Researcher: The target is the alcohol dehydrogenase-like N-terminal domain-containing protein, with this sequence: MATMKAAVIYEAGGPEVLKLEQRPIPKPEAGWVLIRVKAFGLNRSELFTRQGHSPGVAFPRILGIEATGLVEEAPGGEFAKGDVVATAMGGMGRAFDGGYAKFTCVRAGQIQ

The starting minibinder is: QEVEEINLLDPDGTVVLVRFKGKIFVFFFDEDDEDNTPLVMTRRGYQIKVIKKSDSIEVEVEKLN

The predicted pose of the binder on its target:
């Protein structure tokens, strides 16, 4: 299984709860898009989630509510490999793993 | 516009942190990324470009209107 560097939290807490680890690269199903992350901004929302103040977040979790990068795989055909894209919100970094990683996987409909 | 801080967060030198107007932006350079090819992020009417050179990191910020 291919892996990637990602910043993961296993529990709420201070900055020390962020762990750099090798995690499986997500495999997108149709309707989802795997993005090779090139940049993201840090947002207060991620601080709140790290501190345990974002309701409904399950751990372990890769944080990050935004990312820009290149499409790596889009099995539904919405994008071509190499397309420059951006995405934000839509559940990333909360309901599912977010953009603090070398790859992130999001629904095609939230991609710009 | 003036960048407030630039840091390398990864021992490999592939992760660049830029602080600009109180916000922190993180850029990833892969082994396959060629030197002198900028990574670009646009936010709130600014374009932030980070260019990795063999011995340095250059950061450009441009207001987009």
């Amino acid at each position: 299984m291919a892996t990637m560097k990602a910043a993961v939290i296993y529990e709420a807490g201070g900055p020390e709860v962020l762990k750099l680890e090798q995690r499986p690269i997500p495999k997108p199903e149709a309707g989802w898009v795997l993005i090779r992350v090139k940049a993201f901004g840090l947002n207060r929302s991620e601080l709140f989630t790290r501190q345990g103040h974002s309701p409904g977040v399950a751990f372990p979790r890769i944080l990050g509510i935004e990312a820009t990068g290149l499409v790596e795989e889009a099995p539904g055909g919405e994008f071509a490999k190499g397309d420059v894209v951006a995405t934000a919100m839509g559940g990333m970094g909360r309901a599912f793993d977010g953009g603090y990683a070398k790859f992130t996987c999001v629904r095609a409909g939230q991609i710009q | 516009q003036e960048v407030e801080e630039i840091n390398l967060l990864d021992p490999d030198g592939t992760v660049v942190l830029v602080r600009f107007k109180g916000k922190i932006f993180v850029f990833f350079f892969d082994e396959d990324d060629e030197d002198n090819t900028p990574l670009v992020m646009t936010r709130r009417g600014y374009q932030i470009k980070v260019i990795k050179k063999s011995d340095s990191i250059e950061v450009e910020v441009e207001k987009l209107n």

Modeller: All structures and binding effects here are predictions from computer-generated interfaces, not measurements.

Researcher: Binder Asp10 sits in the first strand, and the starting design has no reliable pose from which to read its contacts. Should I expect Asp10Leu to leave binding intact, or change it?

Modeller: Change it, for the better, by prediction, so this becomes the baseline. Leu10 makes no consistent contact with the target. Leucine suits a strand better than aspartate does, so it may help indirectly by steadying the fold.

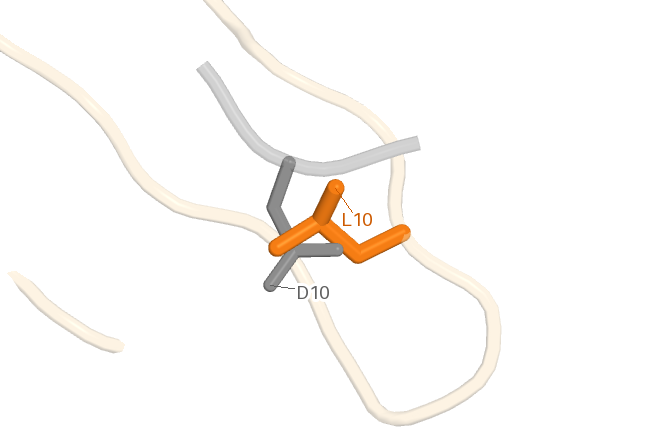
Asp10Leu, with the old binder laid onto the new pose and no target residue close enough to draw; close-ups show old side chains in gray, new ones in orange and target residues in blue. Throughout, dashed lines are the polar contacts of just the one model drawn; some don't hold up in repeat predictions, and the text doesn't count them.

Researcher: Binder Phe25, in the third strand, grazes target Phe40 and Gly41. Should I expect Phe25Tyr to boost binding?

Modeller: No, expect about the same predicted binding, and the baseline stays. Tyrosine brushes the same residues, and this loose contact apparently has room for its hydroxyl.

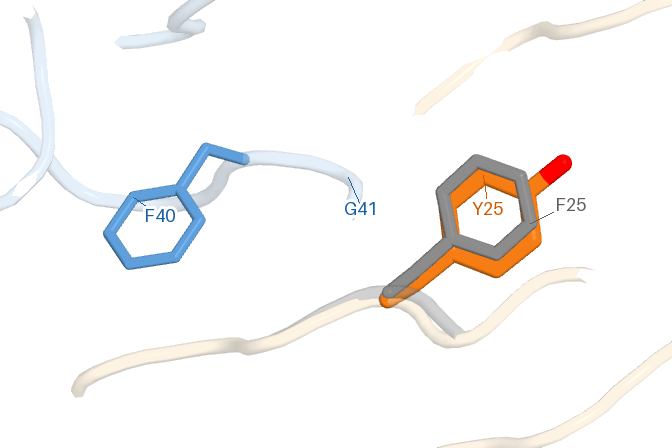
Phe25Tyr with target Phe40 and Gly41.

Researcher: Next door, binder Val26 lies against target Phe40 and Leu42 and forms a backbone-to-backbone hydrogen bond with that Phe40. Tell me whether Val26Asp affects binding.

Modeller: It seems to: predicted binding weakens sharply, and the model no longer places the binder with confidence. Aspartate probably puts a charge against a hydrophobic patch while also weakening the strand that pairs with the target. Val26 stays.

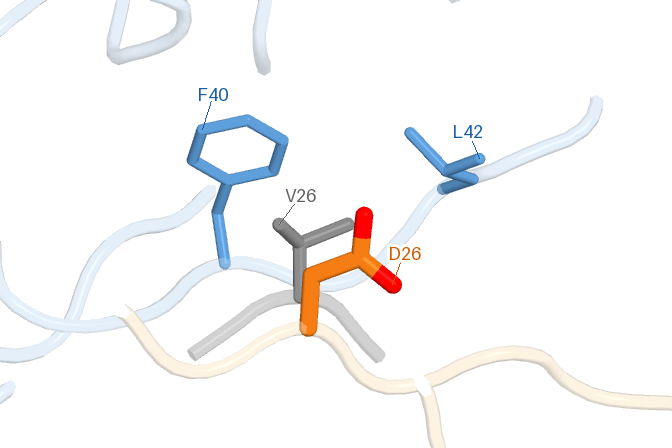
Val26Asp laid onto the earlier design's pose, with target Phe40 and Leu42.

Researcher: Binder Met41, in the fourth strand, rests on target Ala39 and Phe40. Classify the effect of Met41Gln on affinity: enhancing, neutral or detrimental?

Modeller: Detrimental, in the prediction, so methionine stays. Glutamine only skims target Thr68. Binder Phe25 gains packing on target Gly41, and binder Pro38 on target Lys38, but that lysine loses its salt bridge with binder Asp30 and its packing with binder Leu39. A polar amide is probably a poor substitute on this nonpolar spot.

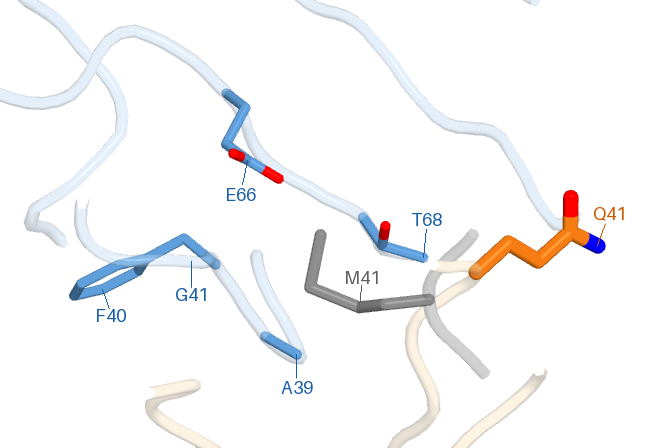
Met41Gln with target Ala39, Phe40, Gly41, Glu66 and Thr68.

Researcher: Binder Phe27, in the third strand, covers target Ala39. Assume Phe27Leu is introduced. Is binding predicted to drop?

Modeller: Yes, it is predicted to drop, and the baseline holds. Leucine makes only glancing contact with target Lys38 and Ala39, and binder Met41 comes off target Phe40. The broad ring may both cover the small alanine and prop up the methionine.

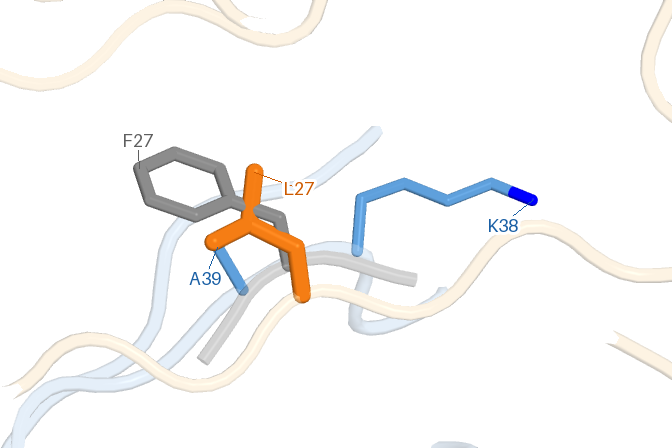
Phe27Leu with target Lys38 and Ala39.

Researcher: Binder Ile24, in the same strand, pairs with target Leu42 through a backbone hydrogen bond and also packs against it. Should I expect Ile24Val to leave binding intact, or change it?

Modeller: Leave it intact, according to the model, so Ile24 remains. Valine keeps both interactions. Both residues are hydrophobic and beta-branched, meaning forked right next to the backbone, and isoleucine's extra carbon seems dispensable.

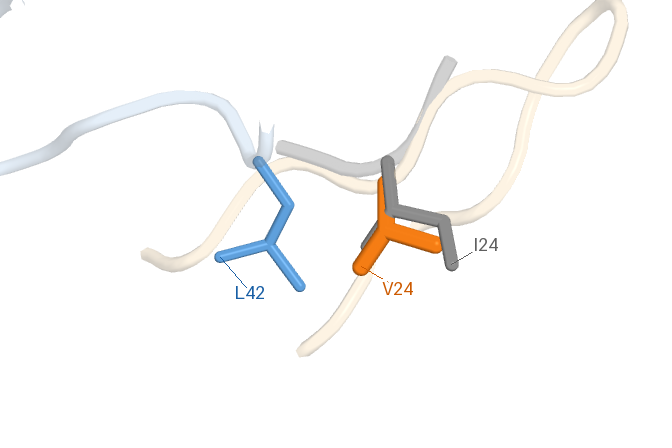
Ile24Val with target Leu42.

Researcher: Binder Leu39, in the fourth strand, leans on target Lys38. Should I expect Leu39Ile to boost binding?

Modeller: Yes, a boost is predicted, and Ile39 joins the baseline. It leans on the same lysine, so the contacts don't explain the gain. Beta branching favors strands and may hold this one in better shape.

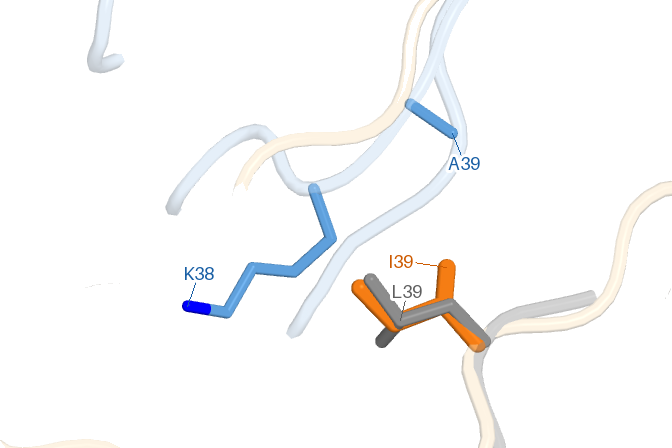
Leu39Ile with target Lys38 and Ala39.

Researcher: Binder Asp33, in a loop, forms a salt bridge with target Lys38. Tell me whether Asp33Met affects binding.

Modeller: It seems to: modelled binding weakens, so aspartate stays. Methionine finds no lasting partner on the target. Being uncharged, it cannot replace the attraction to the lysine, which is the likely cost.

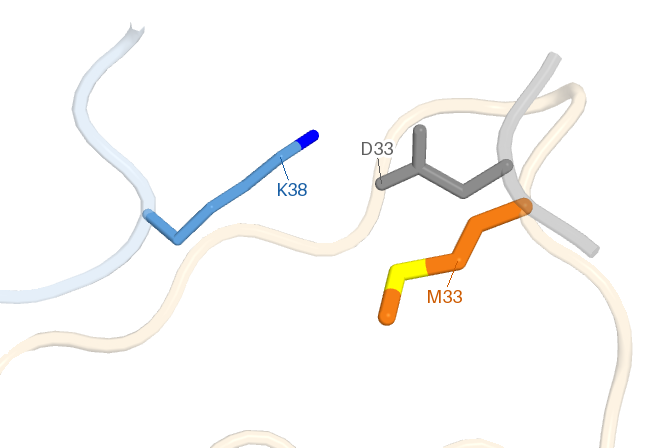
Asp33Met with target Lys38.

Researcher: Binder Lys23, in the third strand, just reaches target Leu42. Is Lys23Ile enhancing, neutral or detrimental for affinity?

Modeller: Detrimental, as computed, and the lysine is kept. Isoleucine touches that leucine just as lightly, so the contacts offer little explanation. A long, charged side chain may suit these surroundings better than a hydrophobic one.

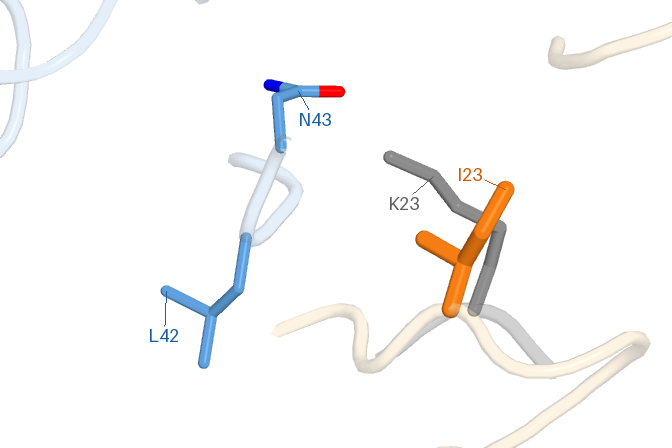
Lys23Ile with target Leu42 and Asn43.

Researcher: Binder Lys49, in the fifth strand, has no regular contact with the target. Assume Lys49Leu is introduced. Is binding predicted to drop?

Modeller: No, it is predicted to rise substantially, making this the baseline. Leu49 also stays off the target, but the interface shifts. Binder Lys23 now packs on target Gly41 and forms a salt bridge with target Glu66, while binder Arg43 gives up its bonds to target Asn43 and Glu66. The backbone of binder Val40 gains a hydrogen bond to target Thr68. Leucine may alter the binder's own packing so that its sheet seats better.

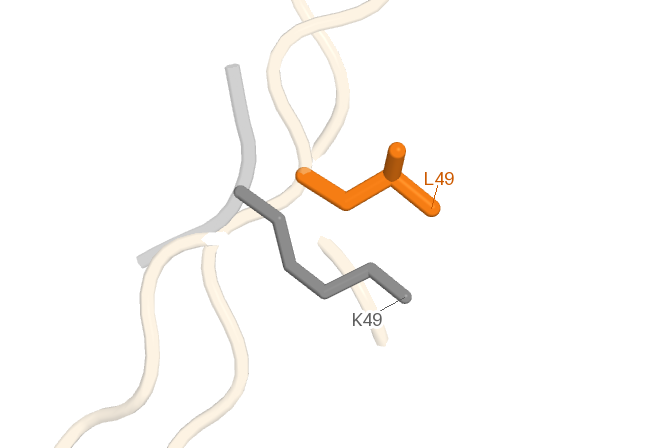
Lys49Leu, with no target residue near enough to draw.

Researcher: In this baseline, binder Phe25 sits against target Gly41. Should I expect Phe25Tyr to leave binding intact here, or change it?

Modeller: Change it, much for the worse, in the model, so Phe25 stays. Tyrosine only grazes target Phe40 and Gly41. Binder Met41 shifts from target Glu66 to Thr68, binder Val40 loses its hydrogen bond, and binder Arg43 returns to target Glu66. The hydroxyl tolerated earlier may no longer fit now that the ring lies closer. The same mutation can behave differently once the interface has moved.

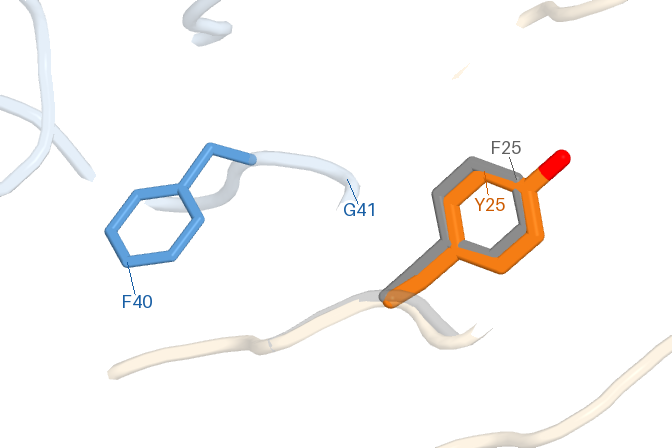
Phe25Tyr with target Phe40 and Gly41.

Researcher: Binder Met41 now spans target Ala39, Phe40 and Glu66. Should I expect Met41Val to boost binding?

Modeller: No, expect a steep predicted decline, with no change of baseline. Valine scarcely reaches target Ala39 and Thr68. Again binder Val40 loses its hydrogen bond and binder Arg43 pairs with target Glu66. Glutamine is long but polar and valine nonpolar but short, so this position seems to need both reach and hydrophobicity.

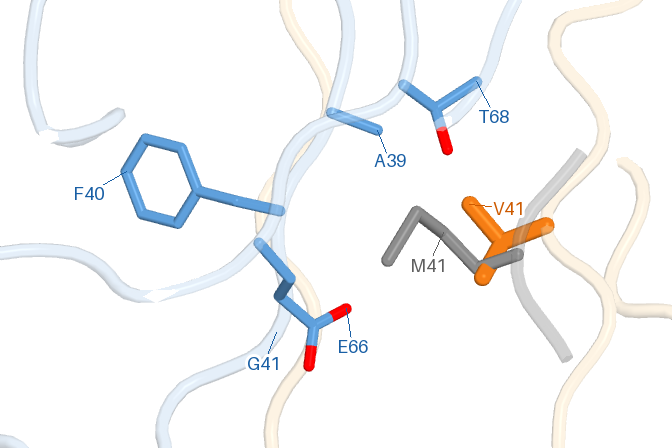
Met41Val with target Ala39, Phe40, Gly41, Glu66 and Thr68.

Researcher: Binder Ile39 is in contact with target Lys38 and Thr68. Tell me whether Ile39Tyr affects binding.

Modeller: It seems to: predicted binding weakens, so isoleucine stays. Tyrosine keeps those contacts and extends to target Leu70 and Val84, while binder Asp33 gains packing on target Lys38. The added contacts don't explain a loss. Since isoleucine also outperforms leucine, a compact, beta-branched shape may matter more than coverage.

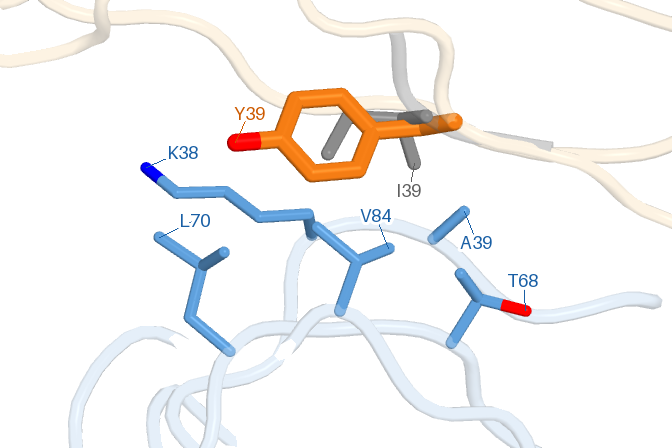
Ile39Tyr with target Lys38, Ala39, Thr68, Leu70 and Val84.

Researcher: Binder Asp30, in the third strand, forms salt bridges with target Lys38 and Lys102. How would you classify Asp30Tyr for affinity: enhancing, neutral or detrimental?

Modeller: Strongly detrimental, by prediction, and Asp30 is retained. Tyrosine lies against target Arg36, Val37, Lys38 and Lys102, hydrogen-bonding to the backbone of Val37 and Lys102. Binder Phe28 also gains packing on that pair, and binder Asp32 forms a salt bridge with target Arg36. But position 30 loses its charge, and binder Lys23 lets go of target Gly41, Asn43 and Glu66. The bulky ring may tip the binder toward one end of the site at the other's expense.

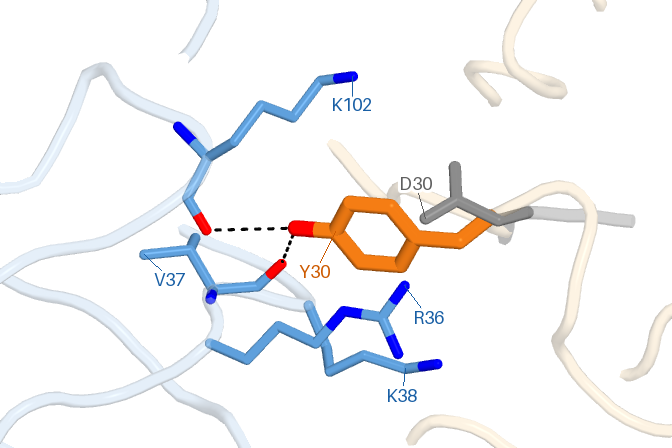
Asp30Tyr with target Arg36, Val37, Lys38 and Lys102.

Researcher: Binder Phe27 still covers target Ala39. Assume Phe27Met is introduced. Is binding predicted to drop?

Modeller: Yes, it is predicted to drop heavily, so the ring stays. Methionine still contacts the alanine, but binder Met41 leaves target Phe40 and Glu66, and binder Val40 loses its bond to target Thr68. Leucine here also dislodges Met41, which suggests that the ring supports the neighboring strand in a way these aliphatic side chains cannot.

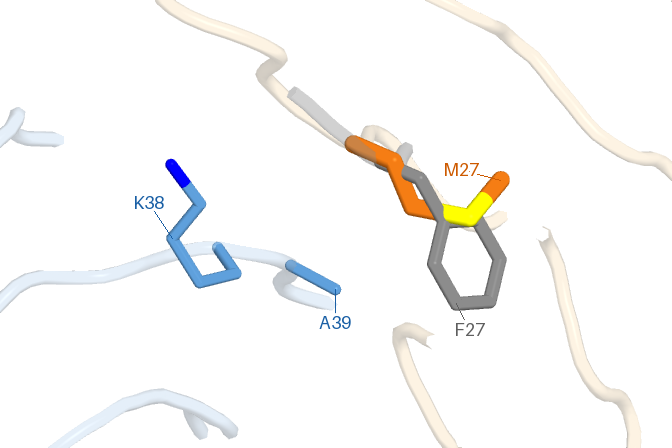
Phe27Met with target Lys38 and Ala39.

Researcher: Binder Lys23 now rests on target Gly41, hydrogen-bonds to target Asn43 and forms a salt bridge with target Glu66. Should I expect Lys23Tyr to leave binding intact, or change it?

Modeller: Change it, for the worse, as modelled, and the baseline stands. Tyrosine keeps no stable hold on the target. Binder Arg43 takes over the bonds to target Asn43 and Glu66, apparently without making up the loss. Together with the isoleucine result, this points to a preference for a flexible, positive side chain.

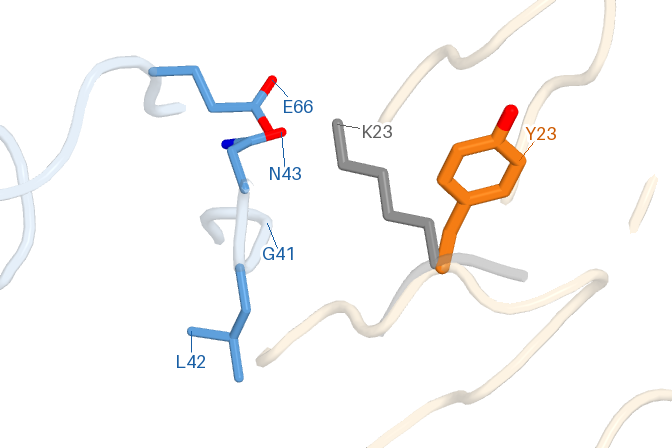
Lys23Tyr with target Gly41, Leu42, Asn43 and Glu66.

Researcher: Binder Thr37, in a loop, lightly touches target Val84. Should I expect Thr37Trp to boost binding?

Modeller: No, expect a large predicted decline, so threonine stays. Tryptophan settles nowhere on the target, binder Val40 loses its bond to target Thr68, and binder Met41 slips off target Glu66. Its bulk may distort the loop leading into the fourth strand.

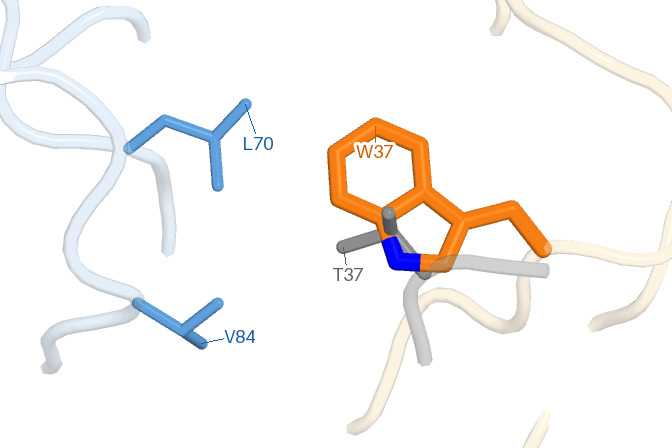
Thr37Trp with target Leu70 and Val84.

Researcher: Binder Val40, in the fourth strand, hydrogen-bonds through its backbone to target Thr68. Tell me whether Val40Thr affects binding.

Modeller: It seems to: predicted binding improves, and this becomes the baseline. Threonine keeps the same bond, so the contacts leave the gain unexplained. It preserves valine's branched shape while adding a hydroxyl, which may suit a partly exposed position.

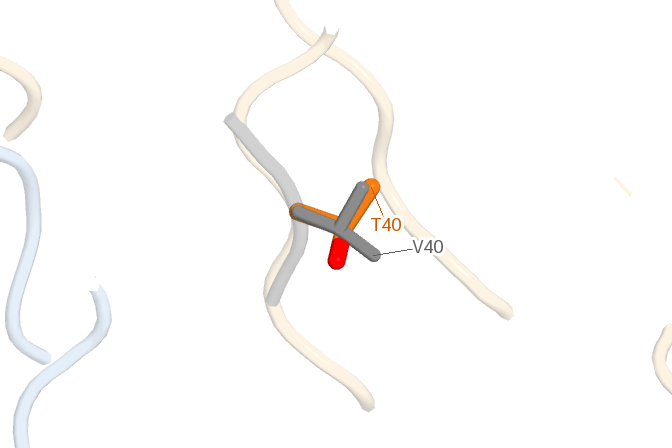
Val40Thr, with no target residue near enough to draw.

Researcher: Which design is best overall?

Modeller: The one carrying Asp10Leu/Leu39Ile/Val40Thr/Lys49Leu. It has a confidently modelled interface and is predicted to bind far better than the start. Its sequence is: QEVEEINLLLPDGTVVLVRFKGKIFVFFFDEDDEDNTPITMTRRGYQILVIKKSDSIEVEVEKLN

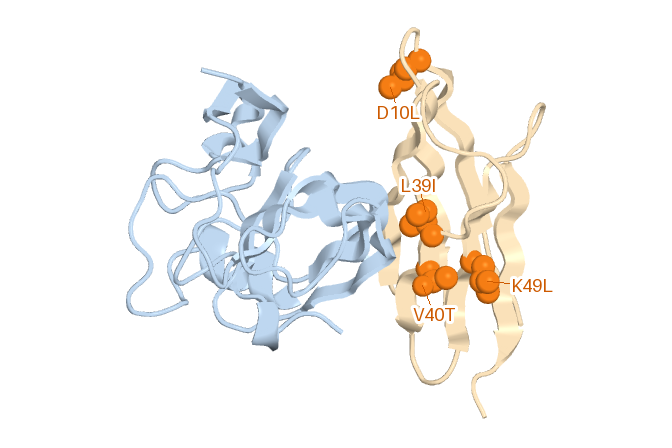
The final complex, with the target in pale blue, the binder in pale orange and the side chains that differ from the start as orange spheres.

Researcher: What does this target want from a binder?

Modeller: The predictions favor a strand that pairs with the target's own, with the backbones of binder Ile24, Val26 and Phe28 bonding to target Leu42, Phe40 and Lys38, respectively. Those binder side chains are hydrophobic and cover target Phe40 and Leu42, with valine also acceptable at 24. Between them, binder Phe25 and Phe27 lay plain aromatic rings over the small target residues Gly41 and Ala39.

On the binder's fourth strand, the predictions favor compact isoleucine at 39, threonine at 40 with its backbone bonded to target Thr68, and long, nonpolar methionine at 41. Complementary charges flank this core: binder Lys23 for target Glu66, and binder Asp30 and Asp33 toward target Lys38. Leucines at binder positions 10 and 49 seem to help from outside the interface.

The predictions disfavor a negative charge at binder position 26, a hydroxyl on the closely packed ring at 25, aliphatic replacements at 27, short or polar residues at 41, and removal of the flanking charges. They also disfavor bulky aromatics at 30, 37 and 39, even where these touch more of the target.